# Side-chain changes in a nanobody against a DUF2116 family Zn-ribbon protein

Target, a DUF2116 family Zn-ribbon domain-containing protein from Bacteroidota: MEKKTCLNCGAPVQGRADKKFCDDQCRNNYNYKQYADNSNFMRRINHRLKKNRNILESLIPSGEDMTKTPKDRLMREGFDFVYFTHTYETKKGAVYHFCYDYGYLALEGDWYLIVKRKES

Starting nanobody, numbered sequentially along the chain: QVQLVESGGGLVQPGGSLRLSCAASGITFDILLAGWYRQAPGKQRELVARSPDDDFTYYADSVKGRFTISRDNDKSTVYLQMNSLKPEDTAVYYCNIDYLDRRTGTYRNSWGQGTQVTVSS

A model of the two together, with the target as the first chain:
Amino acid sequence: MEKKTCLNCGAPVQGRADKKFCDDQCRNNYNYKQYADNSNFMRRINHRLKKNRNILESLIPSGEDMTKTPKDRLMREGFDFVYFTHTYETKKGAVYHFCYDYGYLALEGDWYLIVKRKES
Amino acid sequence: QVQLVESGGGLVQPGGSLRLSCAASGITFDILLAGWYRQAPGKQRELVARSPDDDFTYYADSVKGRFTISRDNDKSTVYLQMNSLKPEDTAVYYCNIDYLDRRTGTYRNSWGQGTQVTVSS
Repeated sequence: MEKKTCLNCGAPVQGRADKKFCDDQCRNNYNYKQYADNSNFMRRINHRLKKNRNILESLIPSGEDMTKTPKDRLMREGFDFVYFTHTYETKKGAVYHFCYDYGYLALEGDWYLIVKRKES
Repeated sequence: QVQLVESGGGLVQPGGSLRLSCAASGITFDILLAGWYRQAPGKQRELVARSPDDDFTYYADSVKGRFTISRDNDKSTVYLQMNSLKPEDTAVYYCNIDYLDRRTGTYRNSWGQGTQVTVSS
């Protein structure tokens, strides 16, 4: 017969065939660890997205909603072009990438237009 | 360099309307961003509206719903339609563009000389 073990601690488990844990403590700890692992992964991704968003925000002068910046400046700030939340295609066919409420559009000559999402 | 000439300013009563024009002339260029700024006596210049000619047009809160920026790329002209004018809109209005200079492939910025708008009874 196959020996069944607790999914959390690895100790032998006795009882019904569908019993997966020694007790409620092992079940609760196992469930907590699964949630913590998923939360850590999402937190790491969200950290990169938030960093990108904050870089974009920091480049826009105070009192303005948009600016133009060279790609080299974004790279020096540590901007990671892999991480964005969504794209937006304008009626004129421009495709912006957004990190939450700030977006960027590639321009000629390795420049970018940075915008804040329209609130209306 | 691109030269900008504003027109359409003047004296108007509260509640009135004005349309400012900003004619751009010079070398071969493409307007990227068009904007209007204003400066009242004793105050710092402030951004009124700025547009990449698409969905991300910005308006200052003090002018939202009353002012409209637009452009005619064929005429290289930028406009500001100002409706429901108030005395606090009194200022010198300046046109500003960011443009791609097609001869050099570089981005440049130009300011107009300004046009006076006075709103008073």

All structures and binding outcomes here are computational predictions, not measurements.

## CDR2 and the target's Y88–K92 segment

Step 1 makes the change D55N in the binder's CDR2, where D55 lies against target Y88 and hydrogen-bonds to it. The change is predicted to be severely damaging, and the starting design remains the incumbent. The variant cannot be placed reliably on the target. Asparagine is close to aspartate in size and can still form hydrogen bonds, so the negative charge may be what matters.

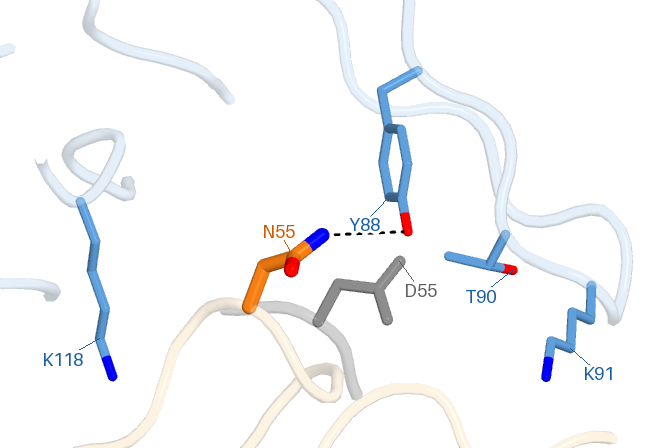
D55N near target Y88, T90, K91 and K118, with the old side chain in gray, the new one in orange and target residues in blue. Dashes in these pictures mark polar contacts in a single prediction; only those that persist from model to model count as bonds in the text.

Step 2 tests P52F/D54E, also in CDR2. Binder P52 rests on target M66 and L113, and D54 on target T90. The pair is predicted to be tolerated but brings no gain, so it is not kept. F52 reaches target Y96, L105, L107 and L113, while E54 only grazes target K92. Binder D53 trades its bonds to K92 for a hydrogen bond to Y96, and binder R50 and D55 gain polar contacts. These gains and losses appear to cancel.

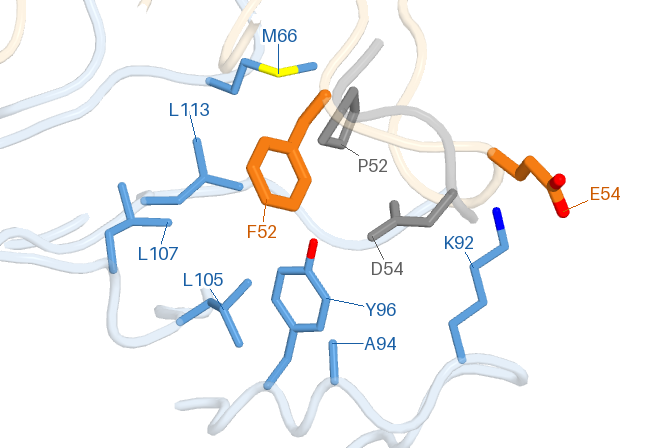
P52F/D54E among target M66, K92, Y96, L105, L107 and L113.

## CDR1 and CDR3 around target K68 and E108

Step 3 combines L32I in CDR1 with R103S in CDR3. Binder L32 touches target K68 and L107, whereas R103 has no lasting contact with the target. The variant is a better predicted binder and becomes the incumbent. I32 keeps the same partners and S103 also stays clear of the target, so the contacts do not explain the gain, and neither change can be credited alone.

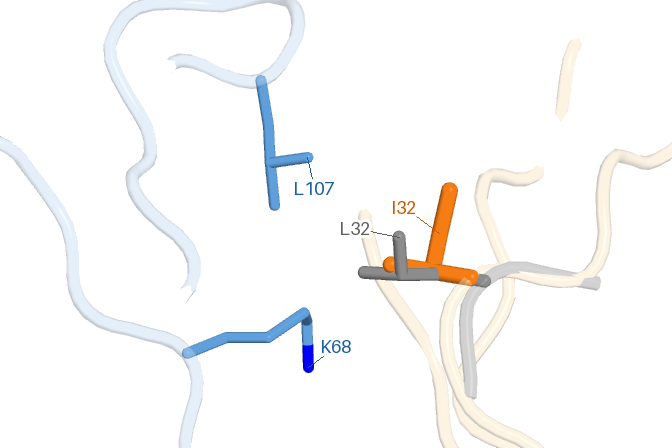
L32I beside target K68 and L107.

Step 4 introduces D98N/Y107H in CDR3. Binder D98 forms a salt bridge with target K68, and binder Y107 lies against target K68, E108 and W111 while hydrogen-bonding to the E108 backbone. This variant is expected to be a weaker binder and is dropped. N98 still touches K68 but cannot form the salt bridge. H107 retains the backbone bond, hydrogen-bonds to K68 and contacts target L107 and W111. The lost charge pair, the smaller ring or both could be responsible.

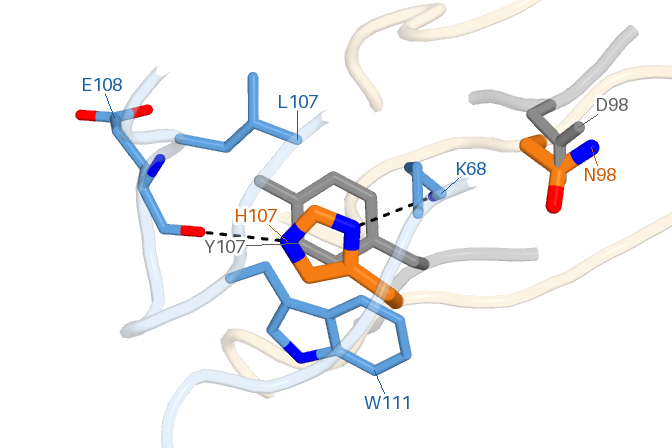
D98N/Y107H with target K68, L107, E108 and W111.

Step 5 applies I32L/L100I. Binder I32 sits against target K68 and L107, and L100 in CDR3 against target E108. The result is a far poorer predicted binder, with no dependable docked position, and the incumbent stands. Since the starting design docks with L32, suspicion falls on I100, whose branch near the backbone may distort CDR3, although that change is not tested alone.

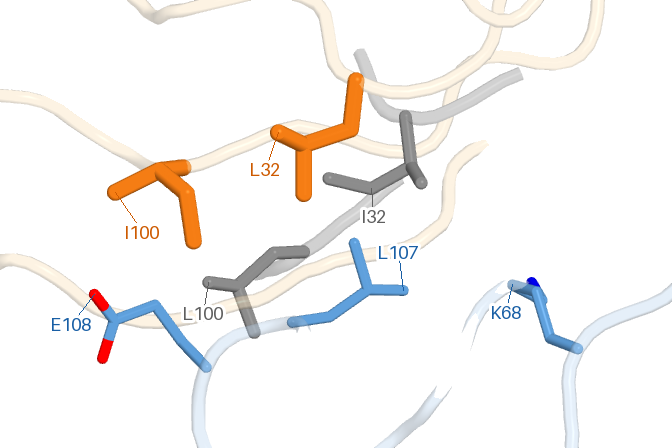
I32L/L100I near target K68, L107 and E108.

Step 6 pairs D54E with Y107G. In the incumbent, binder D54 hydrogen-bonds to target T90 and to the backbone of K91 and K92, while binder Y107 spans target K68, E108 and W111. The combination is predicted to be highly damaging and is discarded. E54 reproduces the aspartate's contacts, but G107 merely brushes K68 and W111 and loses the bond to E108. New contacts from binder L33, R50 and Y58 do not compensate. Removal of the aromatic ring is the likelier cause, particularly as D54E was part of a neutral pair in step 2.

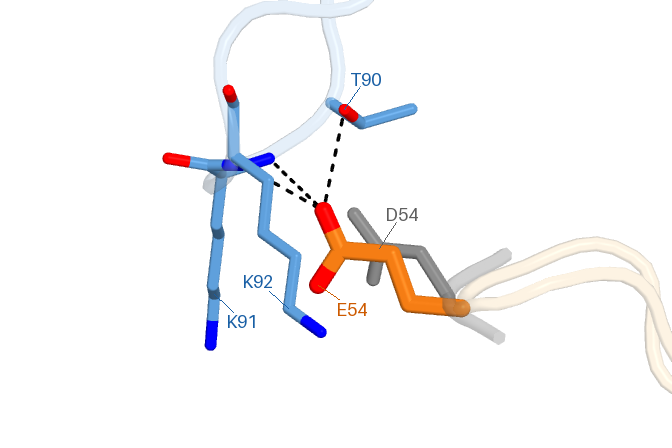
D54E beside target T90, K91 and K92.

Step 7 makes R108K at a binder CDR3 position that has no persistent target contact. Predicted binding is essentially unchanged, and the incumbent keeps R108. The lysine does not engage the target either, as is reasonable for an exchange of positive side chains away from the contact surface.

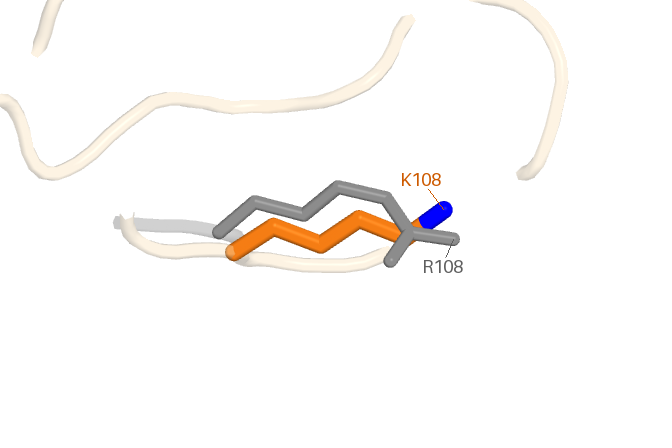
R108K, with no target residue near enough to be drawn.

## CDR2 and the surface around target Y88, Y96 and F98

Step 8 tests D54E/F56K. Binder D54 bonds to the target's T90–K92 segment, and F56 in CDR2 nestles among target Y88, Y96, F98, V115 and K118. The variant is expected to be a much weaker binder and is not adopted. No trustworthy complex emerges. The probable difficulty is K56, which would bring a positive charge to a largely nonpolar patch bordered by a target lysine, though the paired change prevents a firm assignment.

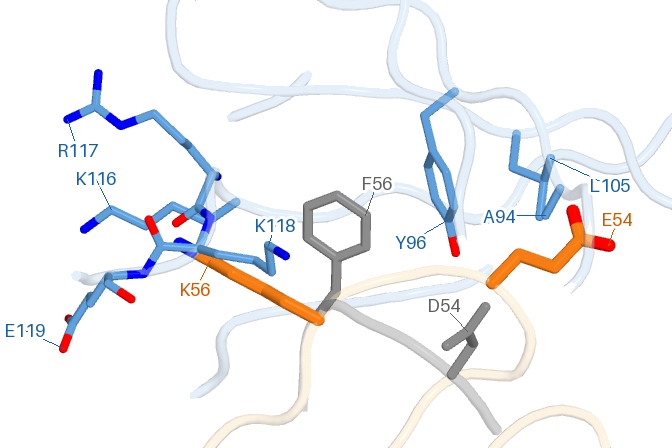
D54E/F56K overlaid on the earlier design's pose, near target Y96, L105, K116, R117 and K118.

Step 9 joins Y58V in CDR2 with L100Y in CDR3. Binder Y58 contacts target D65, and L100 contacts target E108. The pair is predicted to be advantageous, and both changes enter the incumbent. V58 touches target M66 as well as D65, Y100 stays against E108, and binder D30 no longer lies close to the like charge of E108. Added nonpolar contact and reduced repulsion may both help, but the two changes' shares cannot be separated.

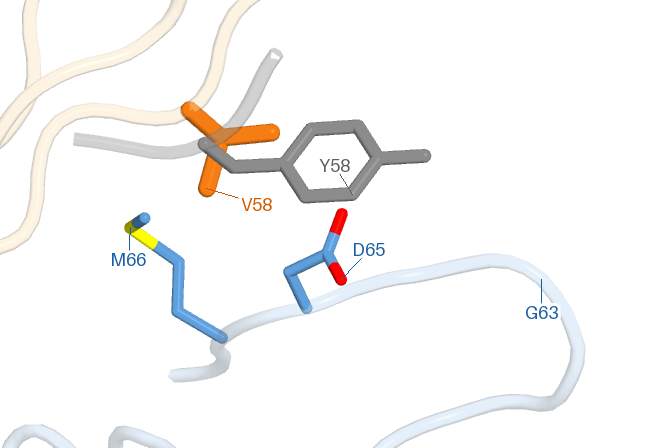
Y58V beside target G63, D65 and M66.

Step 10 makes D55E. Binder D55 now has a salt bridge with target K118 in addition to its hydrogen bond with target Y88. The longer acid is predicted to be tolerated, without benefit, so D55 stays. E55 keeps the Y88 bond, touches target T90 and bonds to the K91 backbone, while both it and binder F56 lose contact with K118. Together with step 1, this suggests that the position needs a negative charge but not that particular salt bridge.

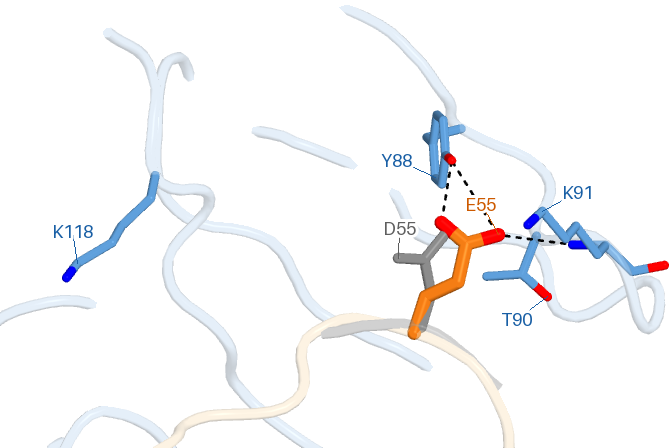
D55E with target Y88, T90, K91 and K118.

Step 11 changes F56 alone, as F56E, replacing the binder ring that contacts target Y88, Y96, F98, V115 and K118. A far poorer predicted binder results, and the incumbent is retained. The nanobody docks differently, with E56 making no sustained target contact. Burying a carboxylate in this patch is probably costly, and the ring's packing appears to anchor the original orientation.

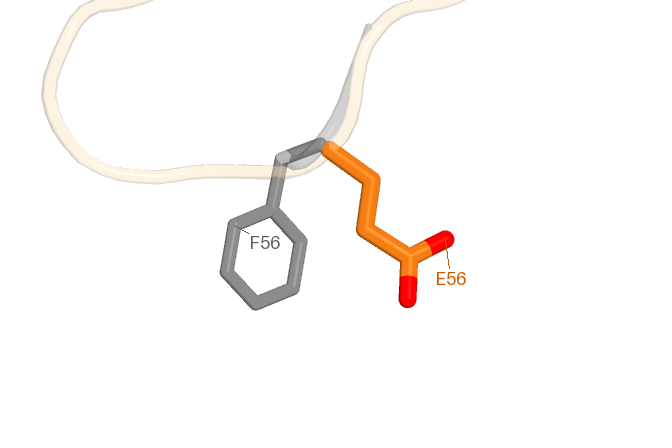
F56E with the old binder overlaid on the new pose, where no target residue is near enough to be drawn.

Step 12 combines F56L with Y107H. Binder F56 occupies the same aromatic patch, and binder Y107 covers target K68, L107, E108 and W111. The pair is predicted to be damaging and is set aside. L56 touches only target Y96 and R117, H107 behaves as in step 4, and binder D54 loses its hold on target K92 and its hydrogen bond to T90. Leucine seems to fill the patch incompletely, but H107, now present in two poorer predicted binders, may share the cost.

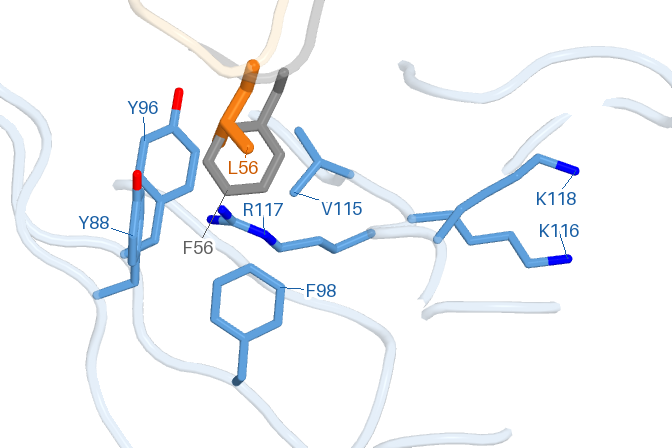
F56L among target Y88, Y96, F98, V115, R117 and K118.

Step 13 applies F56K/Y100R, replacing the binder's rings at the target Y88–Y96–F98 patch and at target E108. Binding is expected to be much weaker, and neither change is kept. The variant has no reliable placement. Arginine could in principle pair with E108, but any such benefit is not evident here. The resemblance to step 8 points to K56, without clearing R100.

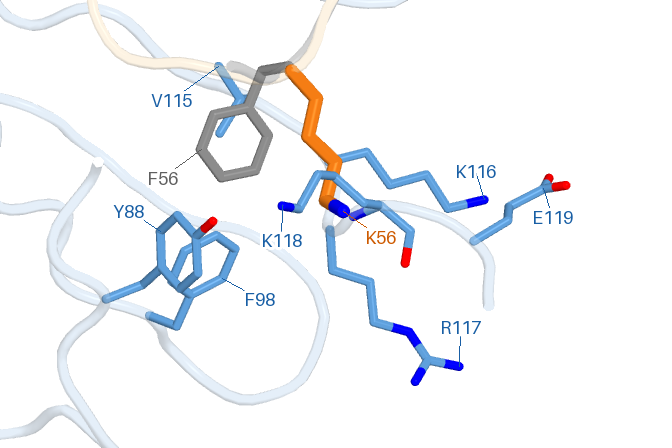
F56K overlaid on the earlier design's pose, near target Y88, F98, V115, R117 and K118.

## Target M66 and the flanking charges

Step 14 makes L33I in CDR1, where binder L33 lies against target M66 and L113. The variant is expected to be a stronger binder and takes over as the incumbent. I33 has the same partners, and binder V58 loses its contact with M66, so the contacts offer no clear explanation. Isoleucine may fit this nonpolar surface more closely or steady the local backbone.

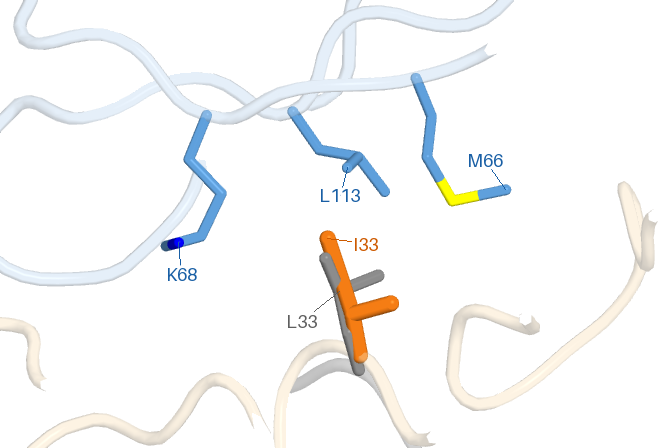
L33I beside target M66, K68 and L113.

Step 15 tests D54F/D98L. Binder D54 supplies hydrogen bonds to the target's T90–K92 segment, and D98 the salt bridge to target K68. This pair is predicted to be severely damaging, leaving the incumbent in place. The variant finds no convincing binding position. Neither nonpolar side chain can replace an aspartate's polar bonds, so either change could account for the loss.

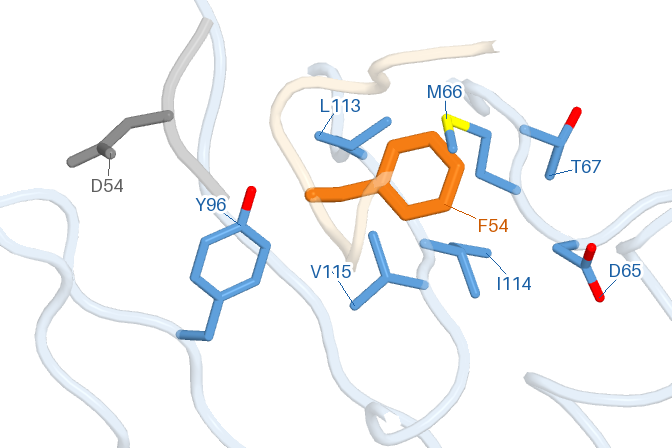
D54F overlaid on the earlier design's pose, near target D65, M66, T67, Y96, L113 and V115.

Step 16 introduces R50F in CDR2. Binder R50 forms a salt bridge with target E64, lies along target M66 and hydrogen-bonds to its backbone. The variant is a much poorer predicted binder and is rejected. Its position on the target is again unresolved. Phenylalanine could lie against methionine, but it offers neither charge nor hydrogen-bond donors, which likely explains the result.

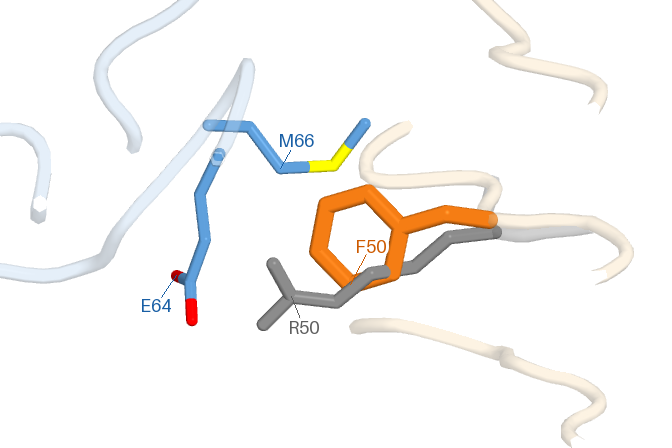
R50F overlaid on the earlier design's pose, beside target E64 and M66.

## What the predictions favor for this target

The best design overall comes from step 14 and carries L32I/L33I/Y58V/L100Y/R103S. It is a far better predicted binder than the start, with a confidently modelled interface.

Final nanobody: QVQLVESGGGLVQPGGSLRLSCAASGITFDIIIAGWYRQAPGKQRELVARSPDDDFTVYADSVKGRFTISRDNDKSTVYLQMNSLKPEDTAVYYCNIDYYDRSTGTYRNSWGQGTQVTVSS

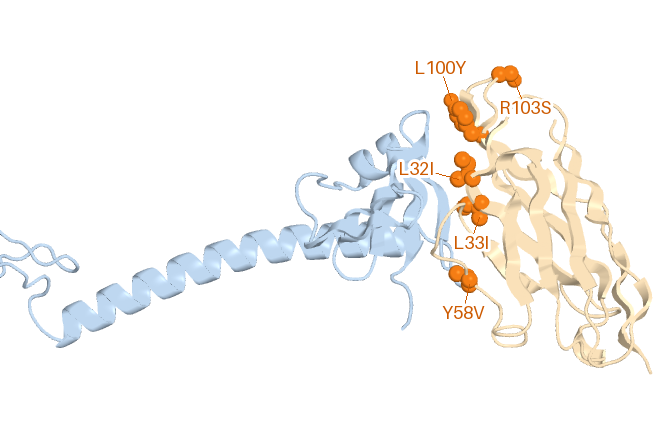
The final complex, with the target in pale blue, the binder in pale orange and side chains that differ from the start as orange spheres.

The predictions favor aromatic side chains at two binder positions: F56 in the patch formed by target Y88, Y96, F98 and V115, and Y107 against target K68, L107 and W111. Between them, binder I32, I33 and P52 provide compact nonpolar cover for target M66, L107 and L113. Binder V58 and Y100 are favored as a pair.

Around this core, the modelled interface relies on complementary polar groups. Binder D53 and D98 pair with target K92 and K68, D54 bonds to the target's T90–K92 segment, and an acid at position 55 bonds to target Y88. Binder R50 and R102 meet target E64 and E108, although R102 is untested.

The clearest things to avoid are a charge at binder position 56, a neutral amide at 55 and a nonpolar replacement for R50. Paired changes also argue against shrinking Y107, removing the acids at 54 and 98, and placing isoleucine at 100. The predicted gains come from keeping these polar contacts and anchoring rings while adjusting the side chains around them.